The target was the transport-associated OB type 2 domain-containing protein from Vibrio.

Target sequence: MPSFPKTSHSWTVISPRLGLKVIDKSLLEAKQTGVPHDIWNDLFPNLTLETGEKITWSALSINNEEKSIVIEVTKSGRARVNHLPISSNLNIGDTIAFYFGDGLIKIFEWQ

Starting antibody Fv, numbered sequentially along each chain: VH: QITLKESGPTLVKPTQTLTLTCTFSGFSLNTYVIEISWIRQPPGKALEWLASIDKRDVKYYNPSLKSRLTVTKDTSKNQVVLTMTNMDPVDTATYYCARIYGFTIDYWGQGTLVTVSS VL: DIQMTQSPSSLSTSVGDRVTITCRASQDIIFLLAWYQQKPGKAPKLLIYDASKLKSGVASRFSGSGSGTDFTFTISSLQPEDVATYFCQQYFLYPYTFGQGTKLEIK

This is the structural model for those sequences.
Amino acid sequence: MPSFPKTSHSWTVISPRLGLKVIDKSLLEAKQTGVPHDIWNDLFPNLTLETGEKITWSALSINNEEKSIVIEVTKSGRARVNHLPISSNLNIGDTIAFYFGDGLIKIFEWQ
Amino acid sequence: QITLKESGPTLVKPTQTLTLTCTFSGFSLNTYVIEISWIRQPPGKALEWLASIDKRDVKYYNPSLKSRLTVTKDTSKNQVVLTMTNMDPVDTATYYCARIYGFTIDYWGQGTLVTVSS
Amino acid sequence: DIQMTQSPSSLSTSVGDRVTITCRASQDIIFLLAWYQQKPGKAPKLLIYDASKLKSGVASRFSGSGSGTDFTFTISSLQPEDVATYFCQQYFLYPYTFGQGTKLEIK
Repeated sequence: MPSFPKTSHSWTVISPRLGLKVIDKSLLEAKQTGVPHDIWNDLFPNLTLETGEKITWSALSINNEEKSIVIEVTKSGRARVNHLPISSNLNIGDTIAFYFGDGLIKIFEWQ
Repeated sequence: QITLKESGPTLVKPTQTLTLTCTFSGFSLNTYVIEISWIRQPPGKALEWLASIDKRDVKYYNPSLKSRLTVTKDTSKNQVVLTMTNMDPVDTATYYCARIYGFTIDYWGQGTLVTVSS
Repeated sequence: DIQMTQSPSSLSTSVGDRVTITCRASQDIIFLLAWYQQKPGKAPKLLIYDASKLKSGVASRFSGSGSGTDFTFTISSLQPEDVATYFCQQYFLYPYTFGQGTKLEIK
């Protein structure tokens, strides 16, 4: 049986490609989030990155506006997504949803 | 103004290969958020998604038809080409090309009816 | 594949009436659903995306609601120009799939 929902740090994976993230300072101010290794394949089933590698995708904001984003595994082995189109008027502690398509991430409000 | 137009043969014999060209204007296939998609509608039946192609030349195919479909692009001409092999009378349909923005189809071509008969 | 089932298949009603069309997905698609209008001999036109968001330039009498598997499309006050076939479409998983359509007529 599938083991969803799956919680790792501030992420809750509801189903393949669908993750809920609790907004923290890094996401709100730096427009970036780490992606824990134990949920990587759940969110990115078709993407493999080596240490030090990065790739450019797109994201759609809550307002359906496109922005180029960078997905990377750093030289220290940390996986993260950078340049996310996160509105500054969201609040730390709120939950935001991410749908992970192939090449495109959709960001939306979760009820 | 965003437009898409399908061109190609309107009558094809069974077993032949169909080649359709989508020519679009008012945008280019230059961002990751845009795909060009092919959708068909048999007379009196539901729309059926066939294939999509994006800026990266990544291709998505309907699994039920994947062995018969090829989609390619010519970015310099704003064209996307669909090839469908081994045509059969059940493939008679109106074929549309369309623009996907994000995950939704926001503009459609006028469509072209392709009849498959001997 | 995710099957999309629309109800009713056809509908005949009067100008000014409220029209309701439903769409059911064979599995949870969250809200990744669009509604299209197709007039005879014309290509489909996007009206609503993400289940409830009105595309720019679309009349406010059109609306959508729902999430999960059950979705509703509403015309608050039917106008003569709304005679068309209406389709839902899911974009949660490939292959993208469409409802069979609802033909709307004015009696």

Every structure and outcome described here was predicted, and none was measured.

The first candidate combined heavy Y32Q, Y101N and F103Y with light K53I, and scored far below the starting design. Heavy Y32 had rested on the target strand T56–S58, heavy F103 had lain among target Y99, G101, L104 and K106, and light K53 had hydrogen-bonded to the target I62 backbone. The new complex could not be modelled reliably, and no single change could be blamed.

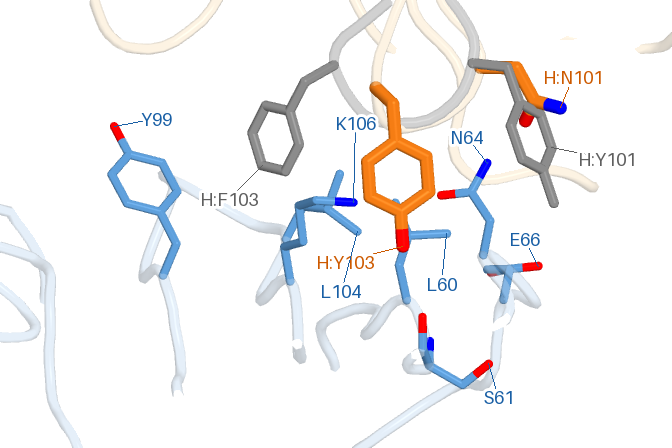
Heavy F103Y and Y101N overlaid on the earlier pose near target L60, N64, Y99 and L104, with old side chains gray, new ones orange and target residues blue. The close-ups each come from a single predicted structure, whose polar contacts are dashed; the text counts only contacts that most of the models share.

Heavy Y32D, made alone in CDR-H1, weakened predicted binding. A small charged group replaced the ring that had covered target T56, W57 and S58. With the antibody's placement uncertain, no compensating contact could be identified.

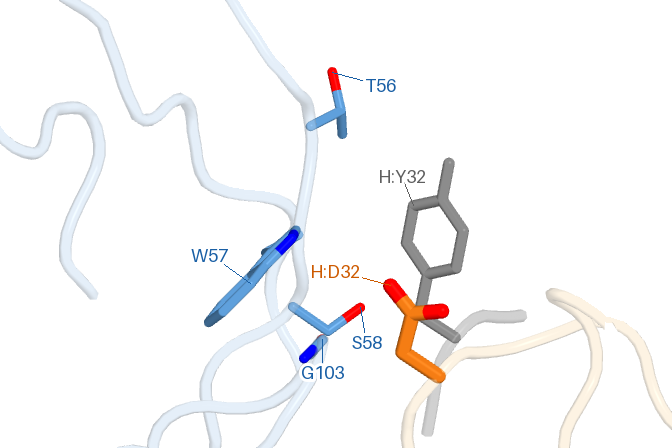
Heavy Y32D beside target T56, W57, S58 and G103.

The neighbouring change, heavy T31H, scored below the running best, still the starting design. Threonine and histidine both only grazed target E66, so the contacts did not explain the loss.

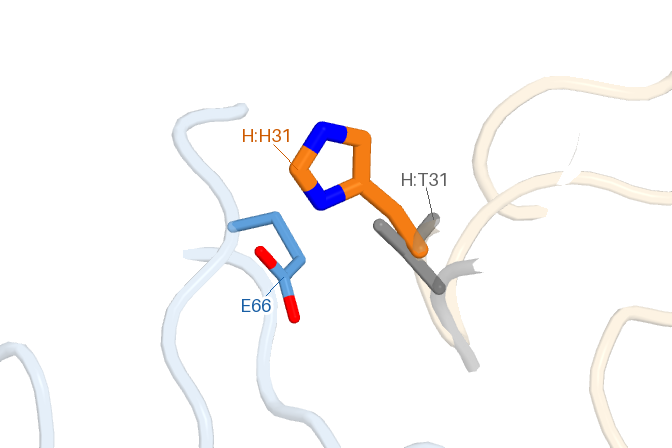
Heavy T31H beside target E66.

With heavy T31R and V33H and light I30V and L32E, predicted binding was far weaker. Heavy V33 had fitted against target L60, E66 and L104, and light L32 against target Y99 and K106. Polar replacements may have suited these partly hydrophobic surfaces poorly, although no dependable structure emerged to show it.

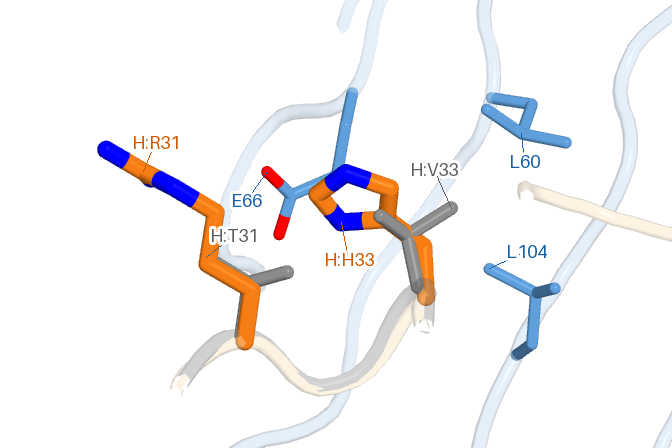
Heavy V33H and T31R overlaid on the earlier pose near target L60, E66 and L104.

Heavy Y32D returned alongside heavy D54N and light L93Y, and the modelled interface improved, making this the running best. Heavy D32 hydrogen-bonded to the backbone and side chain of target S58. In CDR-H2, heavy N54 bonded to the target D102 backbone, whereas the aspartate had lacked a steady partner. Heavy R56 left that backbone for the backbone of target T56, settling against W57 and G103. Light Y93 made no lasting contact.

Since heavy Y32D alone had been unfavourable, its companions evidently mattered. Removing a negative charge near target D102 plausibly allowed the rearrangement, but that change was not tested separately.

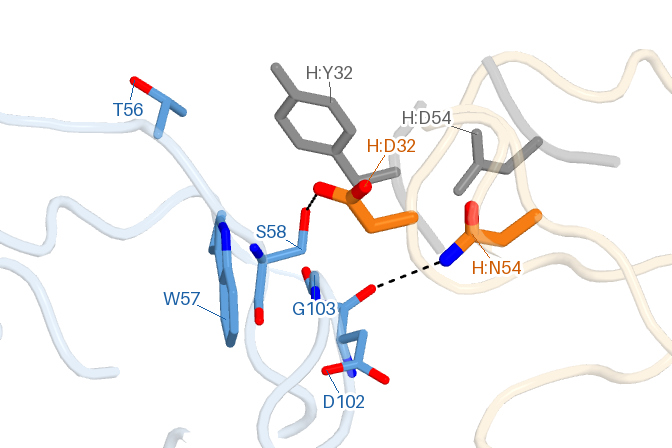
Heavy Y32D and D54N with target T56, W57, S58, D102 and G103.

On this background, light I30D in CDR-L1 made the modelled interface deteriorate sharply. Isoleucine had contacted target L18 and W110, while aspartate lay against F108 and W110. Holding a carboxylate among these nonpolar side chains probably cost it favourable contact with water.

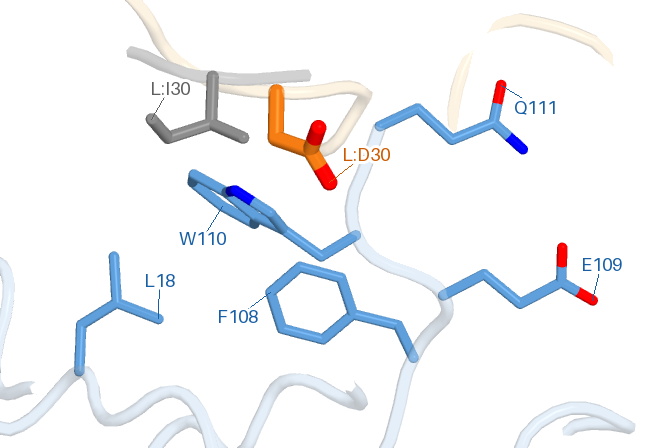
Light I30D near target L18, F108 and W110.

A candidate carrying heavy T31M, R56K and G102L with light L32W scored far below the running best. Heavy R56 had engaged target T56, W57 and G103, which lysine, lacking the flat guanidinium group, might not reproduce. Heavy G102 and light L32 had skimmed the target, so larger residues may have crowded it. The predicted arrangement was too uncertain to separate these possibilities.

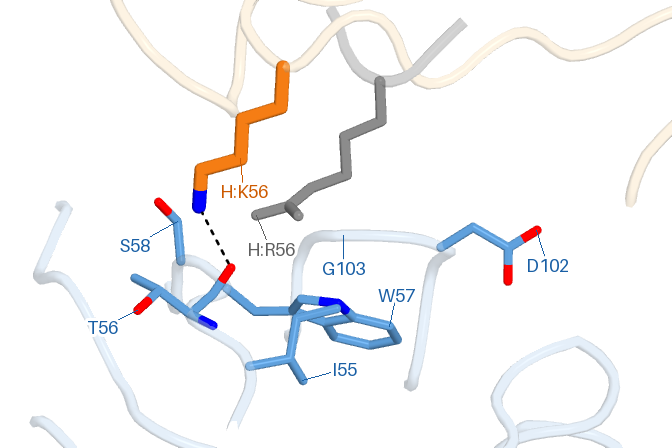
Heavy R56K near target T56, W57, D102 and G103.

Heavy D32V with light I30F and D50Y gave much weaker predicted binding. Valine could not supply the aspartate's side-chain hydrogen bonds to target S58, nor could tyrosine preserve the salt bridge from light D50 to target K106. Either loss might have contributed, but the complex had no reliable geometry.

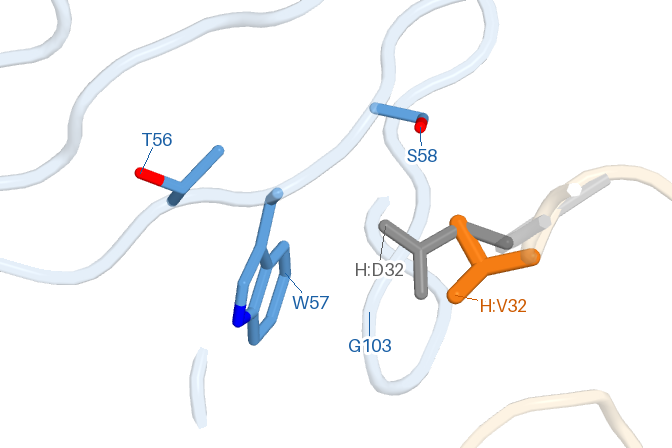
Heavy D32V beside target W57, S58 and G103.

Light F92L, a single change in CDR-L3, scored above the running best and was kept. Leucine preserved the backbone hydrogen bond to target Y99 and nestled against that residue, whereas phenylalanine had leaned on target L18. Light F31 also gained contact with target W110, suggesting that the smaller side chain let the light-chain loops seat more closely.

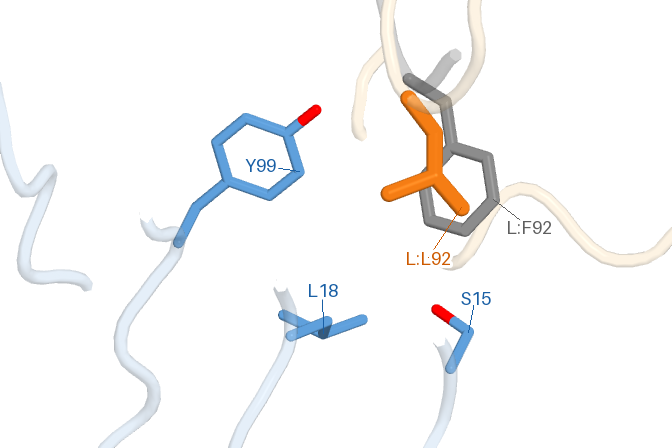
Light F92L with target S15, L18 and Y99.

With light I30V alone, predicted binding became stronger, and this change too was carried forward. Valine retained target W110 but gave up L18 in this model. Unlike aspartate, it kept the position hydrophobic, although the contacts did not reveal its advantage over isoleucine.

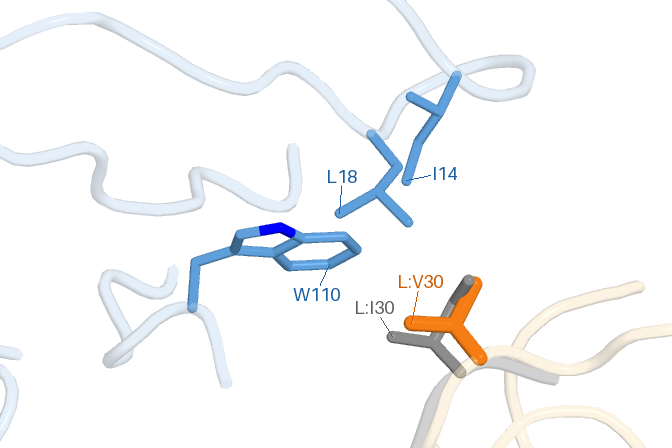
Light I30V near target I14, L18 and W110.

Heavy T31S, V58I and F103I together with light K55Q improved the modelled interface, and all four entered the running best. Heavy S31 hydrogen-bonded to target E66, which threonine had merely brushed. In CDR-H3, heavy I103 kept target Y99 and exchanged G101, L104 and K106 for F108. Heavy I58 met target D102 as valine had, and light Q55 had no steady partner.

The gain came despite losing the light D50 salt bridge, the light L92 backbone hydrogen bond and the contact of heavy V33 with target L104. The new bond and altered packing may have outweighed these losses, but neither was isolated.

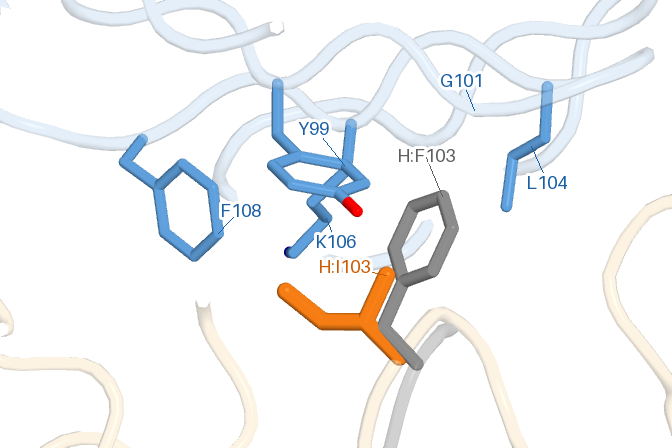
Heavy F103I among target Y99, G101, L104, K106 and F108.

The combination of heavy I58Y and G102I with light L92D scored far below the running best. Light L92 had lain against target L18 and Y99, an unpromising setting for a charge, and heavy G102 had sat close to target L60 and L104, perhaps with little room to grow. Both explanations remained tentative because the antibody could not be placed with confidence.

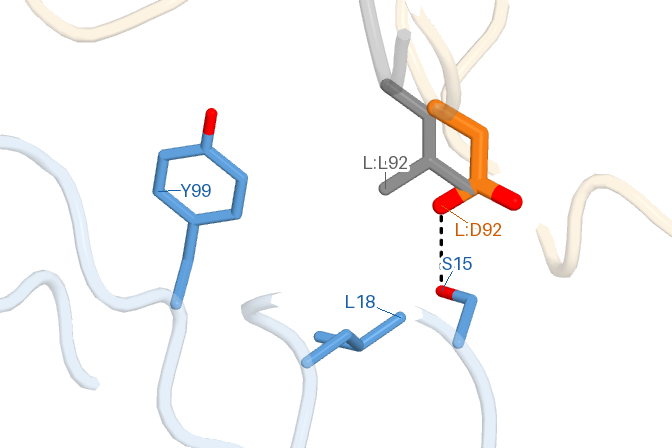
Light L92D near target S15, L18 and Y99.

Heavy Y101F in CDR-H3 left predicted binding about the same and was not adopted. The ring stayed against target L60 and added contact with N64, suggesting that the tyrosine hydroxyl contributed little.

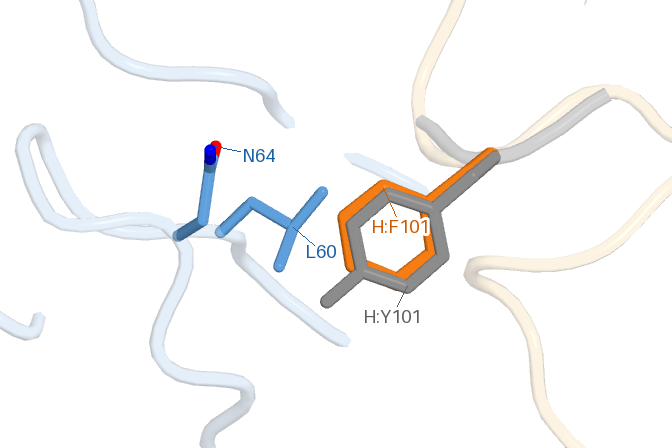
Heavy Y101F beside target L60 and N64.

When heavy D32E, Y60N and Y101R were joined by light L32M, the modelled interface deteriorated. The longer heavy E32 touched target W57 and S58 but lost the hydrogen bond. Heavy N60 scarcely reached target D102, to which tyrosine had bonded, and heavy R101 made only glancing contact with target L60 and N64. Heavy R56 also lost target W57 and G103. New contacts, including light M32 with target L18, apparently did not compensate.

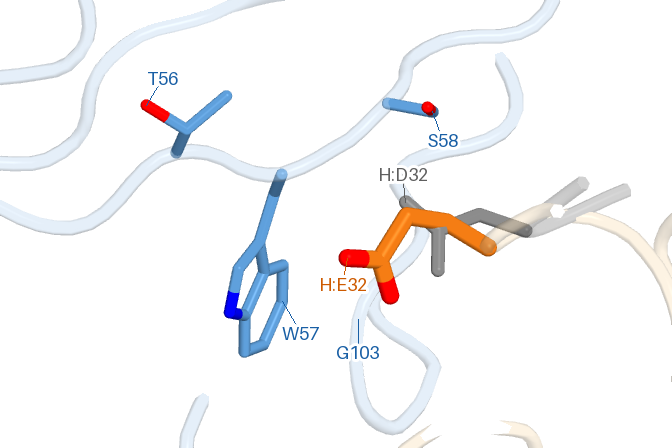
Heavy D32E with target T56, W57, S58 and G103.

Heavy D32Y, N54Q and I103F, which restored two starting residues, produced far weaker predicted binding. Heavy Q54 kept the bond to the target D102 backbone, heavy F103 recovered its original contacts, and the light D50 salt bridge returned. However, heavy Y32 made no bond to target S58, and heavy R56 lost target T56, W57 and G103. That network may have mattered more than the recovered contacts.

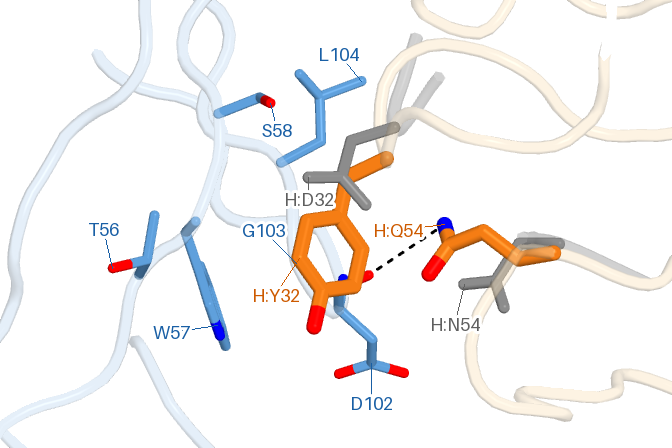
Heavy D32Y and N54Q near target W57, S58, D102 and G103.

The best design overall carried heavy T31S, Y32D, D54N, V58I and F103I with light I30V, K55Q, F92L and L93Y. It scored far above the start, and its interface was predicted with confidence.

Final sequence: VH: QITLKESGPTLVKPTQTLTLTCTFSGFSLNSDVIEISWIRQPPGKALEWLASINKRDIKYYNPSLKSRLTVTKDTSKNQVVLTMTNMDPVDTATYYCARIYGITIDYWGQGTLVTVSS VL: DIQMTQSPSSLSTSVGDRVTITCRASQDIVFLLAWYQQKPGKAPKLLIYDASKLQSGVASRFSGSGSGTDFTFTISSLQPEDVATYFCQQYLYYPYTFGQGTKLEIK

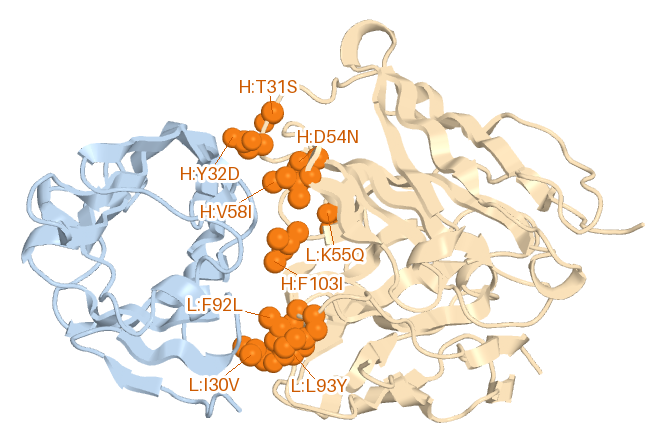
The final complex, with the target pale blue, the binder pale orange and side chains differing from the start as orange spheres.

The predictions favoured a binder that served two kinds of target surface. The polar part called for well-placed hydrogen-bonding groups: heavy S31 for target E66, heavy D32 for target S58, heavy N54 and Y60 for target D102, and heavy R56 for the target T56 backbone. The aspartate was favoured only in combination. The hydrophobic part, around target L18, Y99, F108 and W110, suited modest aliphatic side chains at light 30 and 92, and probably at light 32 and heavy 103, while target L60 accepted either aromatic ring tried at heavy 101. The models argued against aspartate at light 30 and histidine at heavy 31 and, less certainly because the changes came in groups, against acids at light 32 and 92, bulk at heavy 102 and disturbing the assembled polar network.